# Mutating a nanobody against dynein light chain

Our target was a eukaryotic dynein light chain: MADKSELNINSNDKVVVKSVDMADEQQEVAIQLAQTSLAKFTTEKDVAANIKKEFDRKYLPNWHCIVGRSFGSYVTHETRQFIYFYVNDTAILLFKTS

We started from this nanobody, numbered sequentially along its chain: EVQLVESGGGLVQPGGSLRLSCAASGGTSRIYIMGWFRQAPGKEREFVAAIVMVLLFPAYADSVKGRFTISADNSKNTAYLQMNSLKPEDTAVYYCAKKSLYSDKDWGQGTLVTVSS

The predicted pose of the binder on its target:
């Protein structure tokens, strides 16, 4: 389930889902948004901010997003509202709380 | 079966504008990206712009930022590329593309854009 083919229109990105509790359609949105955010913004902070803001707009608050090359994490999330994945060497953690 | 119907190409003088459109039909995924690539003679096909359709979230190649704007009408499954301040180096065949999560990229047949004085 995690090691899907390349998913962006720019073709060379490698996407690997490491851990997920999320509906398939929402996973697709998260992955595609991450790919385009990484193409658009130059800092990990701006990428994370954009992903969080678009998810809040589409799926209602409160989403949280962390973007980086290497980090540990331990979080509590709402059921069915969590994904942790890589786009190339960049890790993205995205989840929702009340 | 995905089909991409492209329109809007042509001949324009430097500094001019053109608007490309690409209407998608068929396919099964409701979540997808649409965009454009272009290929000039003797060069490799290169990324121009893309939009995440459900979010209307765009991305651009550096060479077109500030001059091109991608947009979409989800009710028509159509993406649009407004090309302003065109330069001779923008001359290329522009290919619409559609990509969903689990599919290979689908390509349009291409539309020629020529920028010359």
């Amino acid at each position: 389930m995690a090691d899907k083919s390349e998913l962006n229109i720019n073709s060379n990105d490698k996407v690997v889902v490491k851990s997920v509790d999320m509906a398939d359609e929402q996973q697709e949105v998260a992955i595609q948004l991450a790919q385009t955010s990484l193409a658009k913004f130059t800092t990990e902070k701006d990428v994370a901010a954009n992903i969080k803001k678009e998810f809040d707009r589409k799926y209602l608050p409160n989403w949280h997003c962390i973007v980086g090359r290497s980090f540990g994490s331990y979080v509590t999330h709402e059921t069915r509202q969590f994904i942790y994945f890589y786009v190339n060497d960049t890790a993205i953690l995205l989840f929702k709380t009340s | 079966e995905v089909q991409l119907v492209e329109s809007g190409g042509g001949l324009v003088q430097p500094g001019g504008s053109l608007r490309l459109s690409c209407a998608a039909s068929g396919g099964t995924s409701r979540i997808y990206i649409m965009g454009w690539f272009r290929q000039a003679p003797g060069k490799e096909r290169e990324f121009v712009a893309a939009i995440v359709m459900v979010l209307l979230f765009p991305a651009y190649a550096d060479s077109v930022k500030g001059r091109f704007t991608i947009s979409a009408d989800n009710s028509k499954n159509t993406a649009y590329l407004q090309m302003n301040s065109l330069k001779p180096e923008d001359t290329a065949v522009y290919y619409c593309a559609k990509k969903s999560l689990y599919s290979d990229k689908d390509w349009g047949q291409g539309t020629l854009v020529t920028v010359s004085s």

Every structure and binding outcome here was computed, and none was measured.

## Mutant 1: R30Y and I31N

We began in the nanobody's CDR1, where R30 formed a salt bridge with target E25 and I31 rested against target E25, E28 and V29. Together, R30Y and I31N were predicted to impair binding relative to the parent sequence, meaning the best design so far. No reliable pose emerged. Losing the charge pair, the hydrophobic contact or both could have been responsible.

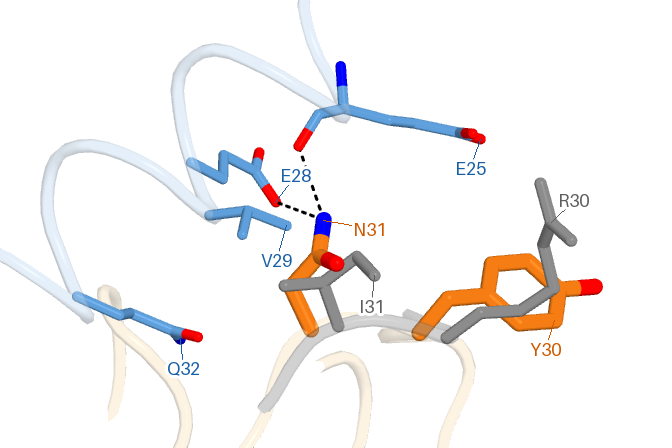
R30Y and I31N near target E25, E28, V29 and Q32, with old side chains gray, new ones orange and target residues blue. The close-ups each come from a single predicted structure, whose polar contacts are dashed; the description keeps to bonds found in a majority of the models.

## Mutant 2: F57T and L101N

F57, in CDR2, lay across the target's helical residues L33, T36, K40 and N50, while L101, in CDR3, met target E28 and I31. The pair was predicted to be damaging, and its placement was uncertain. Both mutations made a hydrophobic side chain polar, plausibly weakening the packing.

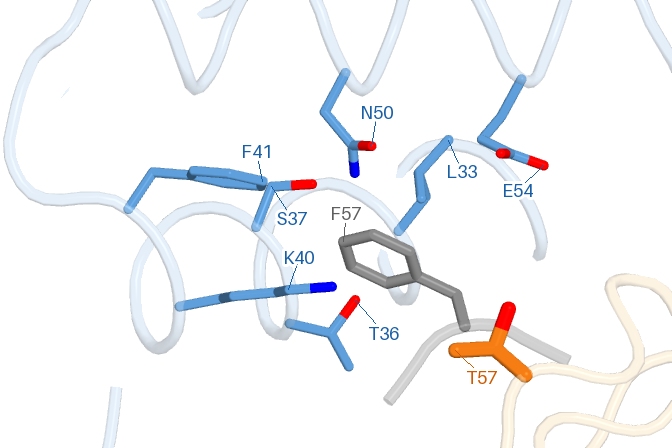
F57T beside target L33, T36, K40 and N50.

## Mutant 3: L55N and Y102F

CDR2's L55 contacted target V29, L33 and K58 and hydrogen-bonded to the backbone of target R57. CDR3's Y102 leaned on target E28. The prediction was impaired binding, with no dependable pose. Asparagine may have suited that greasy patch poorly, though the missing tyrosine hydroxyl could also have mattered.

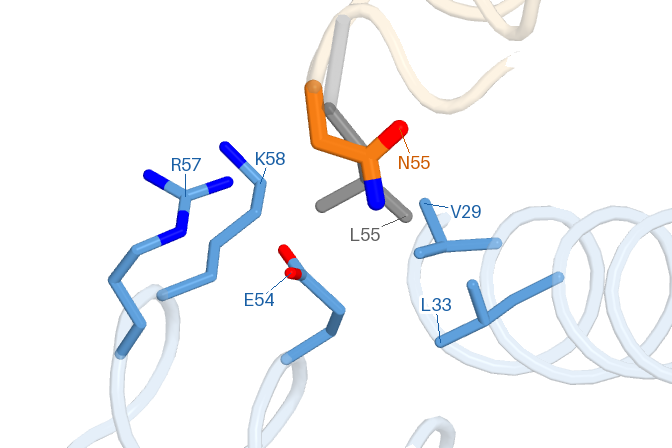
L55N with target V29, L33, R57 and K58.

## Mutant 4: F57V and K105P

Here we shrank the F57 ring that covered target L33 and T36. We also replaced CDR3's K105, which touched the target loop residue I9 and hydrogen-bonded to its backbone. This combination was predicted to be damaging. With the pose unresolved, we could not divide the cost between the two mutations.

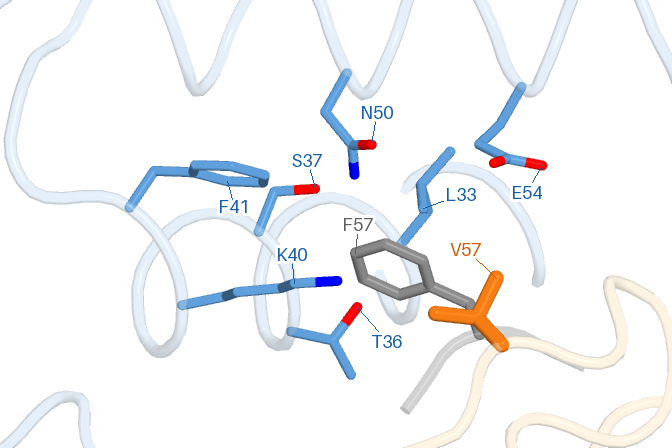
F57V facing target L33, T36, K40 and N50.

## Mutant 5: G35L and F57L

G35, in CDR1, only grazed target I9, whereas F57 covered target L33, T36, K40 and N50. Putting leucine at both was predicted to impair binding, and the complex was poorly defined. Perhaps a leucine did not fit in the glycine's space, or could not stand in for the flat ring.

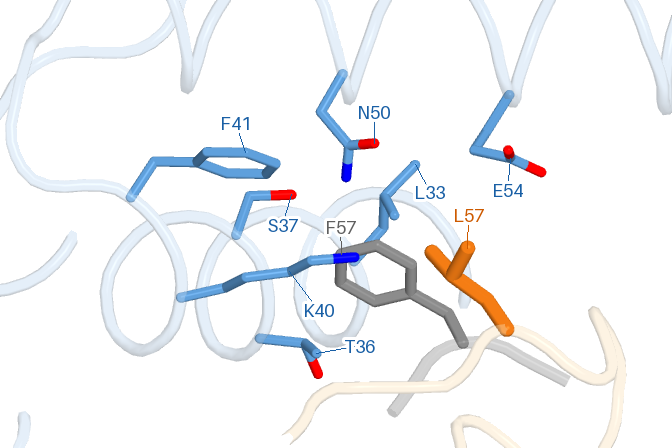
F57L near target L33, T36, K40 and N50.

## Mutant 6: L55N and L101P

Next came two leucines: L55, against target V29, L33 and K58, and L101, against target E28 and I31. Replacing them was predicted to be damaging and left no trustworthy pose. Hydrophobic contact was probably lost, and proline may also have bent CDR3 unfavorably.

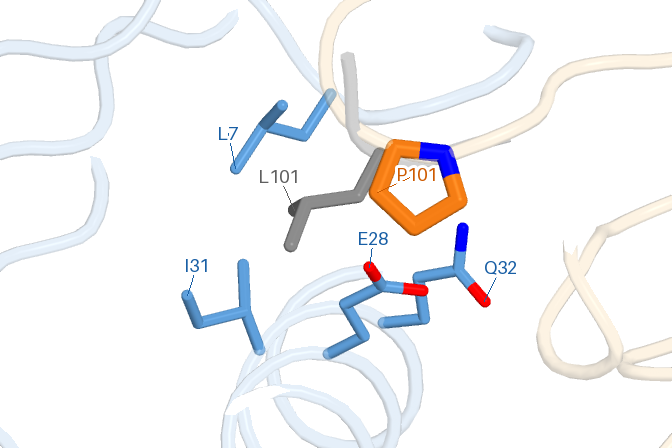
L101P, overlaid on the parent's pose, with target L7, E28, I31 and Q32.

## Mutant 7: V54T

V54, in CDR2, sat against target V29. This lone mutation was predicted to impair binding, and the nanobody could not be placed reliably. Threonine is nearly valine's shape, with a hydroxyl replacing a methyl, so polarity beside the target's valine was the likely problem.

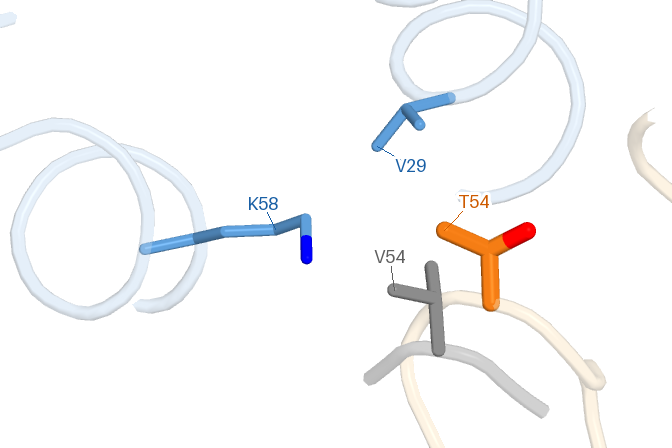
V54T next to target V29 and K58.

## Mutant 8: I31L

We returned to the nanobody's I31, nestled against target E25, E28 and V29. Even its isomer, leucine, was predicted to be damaging. No clear pose was available to explain why, but isoleucine branches closer to the backbone, so shape probably mattered as well as hydrophobicity.

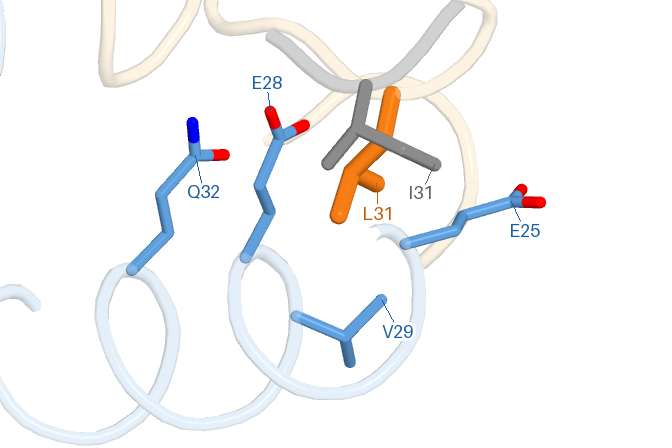
I31L among target E25, E28, V29 and Q32.

## Mutant 9: S29T and R30E

In CDR1, S29 brushed target E28 and R30 paired with target E25. These mutations were predicted to impair binding, leaving the pose in doubt. A glutamate facing two target glutamates suggested repulsion, although the threonine's contribution was not tested separately.

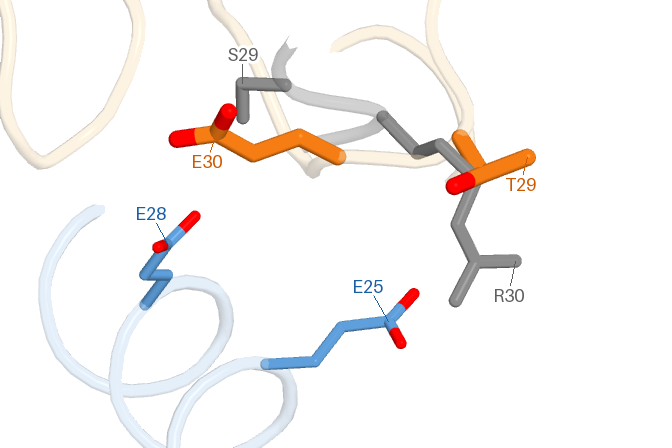
S29T and R30E, superimposed on the parent's pose, near target E25 and E28.

## Mutant 10: Y102M

Y102 had its ring against target E28. Methionine here was predicted to be damaging, with no convincing arrangement of the complex. A flexible chain may have been a poor substitute for tyrosine's broad ring and hydroxyl.

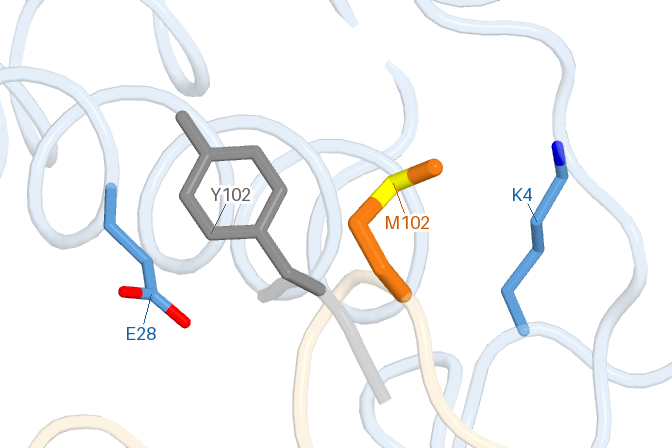
Y102M with target K4 and E28.

## Mutant 11: F57V and K99D

Alongside F57, which spanned target L33, T36, K40 and N50, we changed CDR3's K99, which touched target I9. Once more, the mutations were predicted to impair binding, and no firm pose resulted. A short, charged aspartate seemed ill suited to a neighboring isoleucine, but the lost ring could equally have been the cause.

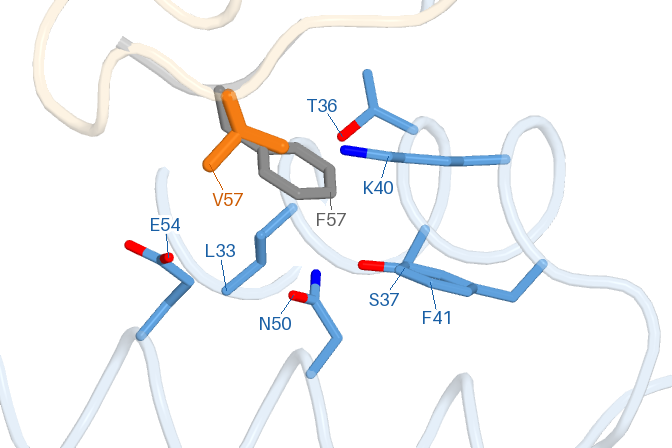
F57V, placed on the parent's pose, with target L33, T36, K40 and N50.

## Mutant 12: K99A and S100V

Both mutations were in CDR3, where K99 lay on target I9 and S100 just reached target Q32. They were predicted to improve binding greatly, and this mutant became the parent sequence.

A99 now contacted target N10, and V100 made a backbone hydrogen bond to the same residue. The nanobody's R30 gained packing against target E25, and its Y102 against the strand residue V15, while framework F37 lost target I9. Removing the long lysine may have let CDR3 settle against the target's loop, or valine may have steadied its backbone. Neither mutation was tested alone.

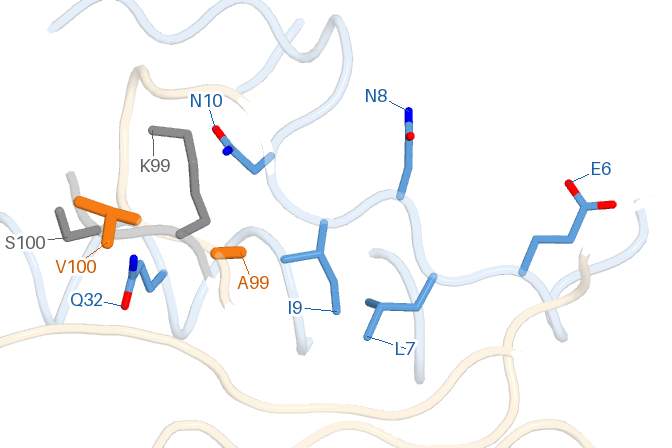
K99A and S100V near target L7, I9, N10 and Q32.

## Mutant 13: K105P

In the new parent, K105 only skimmed target I9 and S11. Proline was predicted to be advantageous, so we carried it forward. P105 packed against target I9 and N10, and the nanobody's F37 regained I9. A compact, rigid ring probably suited this loop better than a loosely engaged lysine. Mutant 4 had also contained this proline, but with F57V and in a different parent.

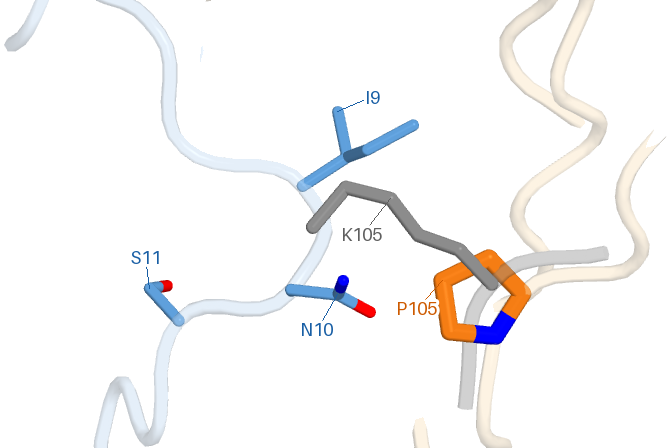
K105P beside target I9, N10 and S11.

## Mutant 14: F57V

F57 now touched target L33, T36, K40, N50 and E54. On its own, F57V was predicted to impair binding severely, and the pose became unreliable. In this parent, CDR2 apparently depended on the large ring to hold it against the helical surface.

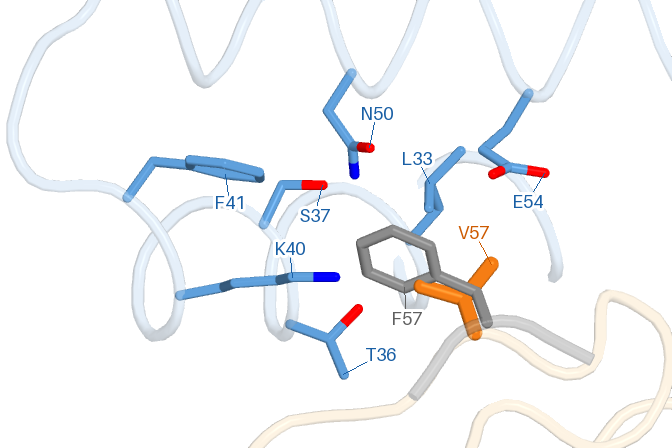
F57V opposite target L33, T36, K40, N50 and E54.

## Mutant 15: V52L and P58A

Within CDR2, V52 rested on target T36, and P58 made a backbone hydrogen bond to target K40. The two mutations were predicted to improve binding, giving us a new parent sequence.

L52 reached target Q32 and L33, A58 kept the hydrogen bond, and the nanobody's A50 picked up target L7. The longer leucine may have filled space along the helix, while alanine may have relaxed the loop. The credit belonged to the pair.

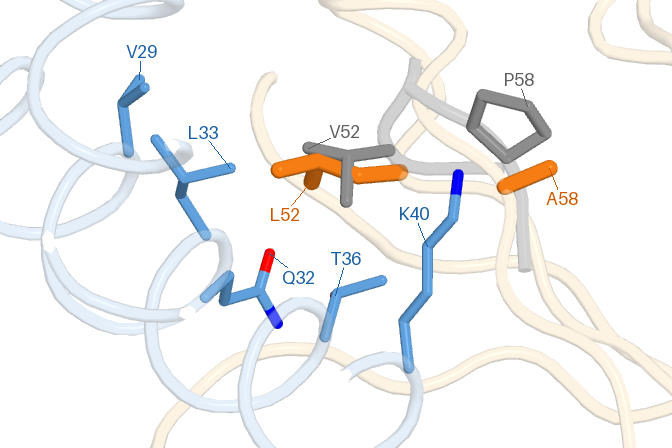
V52L and P58A with target Q32, L33, T36 and K40.

## Mutant 16: F57V

With L52 and A58 in place, F57 contacted target L33, T36, K40 and N50. This time F57V was predicted to be advantageous, and we kept it.

V57 met target L33, T36 and E54. Elsewhere, the nanobody's F47 lost target S5, its A50 lost target L7, and its A58 lost the hydrogen bond to target K40, so the contacts alone did not explain the gain. Only V52L and P58A separated this mutant from mutant 14. We inferred that they had reshaped CDR2 enough to favor a smaller side chain.

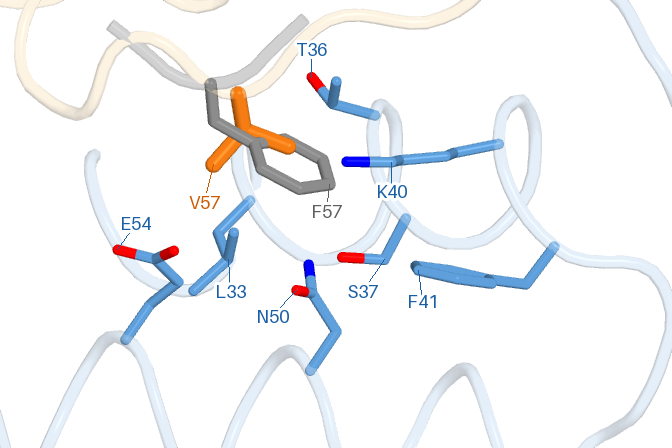
F57V alongside target L33, T36, K40 and E54.

## The resulting nanobody

Mutant 16 was the best overall, carrying V52L, F57V, P58A, K99A, S100V and K105P. Its interface was modelled with confidence, and it was predicted to bind far better than the starting design.

Its sequence was: EVQLVESGGGLVQPGGSLRLSCAASGGTSRIYIMGWFRQAPGKEREFVAAILMVLLVAAYADSVKGRFTISADNSKNTAYLQMNSLKPEDTAVYYCAKAVLYSDPDWGQGTLVTVSS

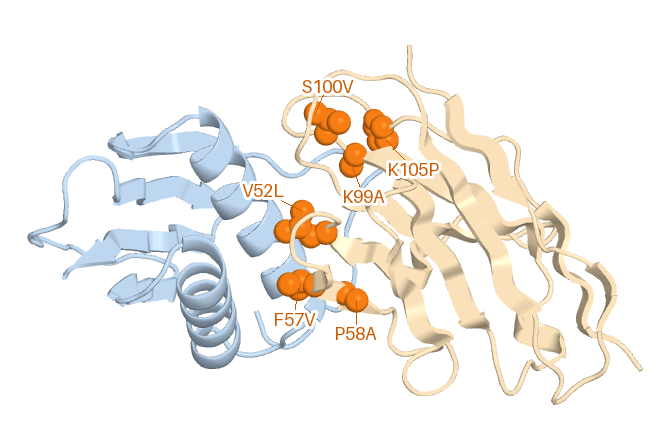
The final complex, with the target pale blue, the nanobody pale orange and the mutated side chains as orange spheres.

## What this target wanted

The predictions favored aliphatic side chains along the target's helical face. The nanobody's I31 and V54 covered target V29, its L52, L55 and V57 surrounded target L33, and its L101 met target E28 and I31. Backbone hydrogen bonds from nanobody Y32 and A99 to target Q32 complemented that packing.

Near the target's I9 loop, they favored compact, uncharged CDR3 residues: A99 with V100, and then P105. Framework F37 also covered I9, and Y102, which reached target V15, was preferred to methionine.

They argued against threonine at nanobody position 54 and leucine at 31. Less certainly, since these came in pairs, they disfavored asparagine at 31, 55 or 101, proline at 101, and acidic residues at 30 or 99. Position 57 depended on its neighbors: the predictions favored phenylalanine until L52 and A58 were present, and valine afterward.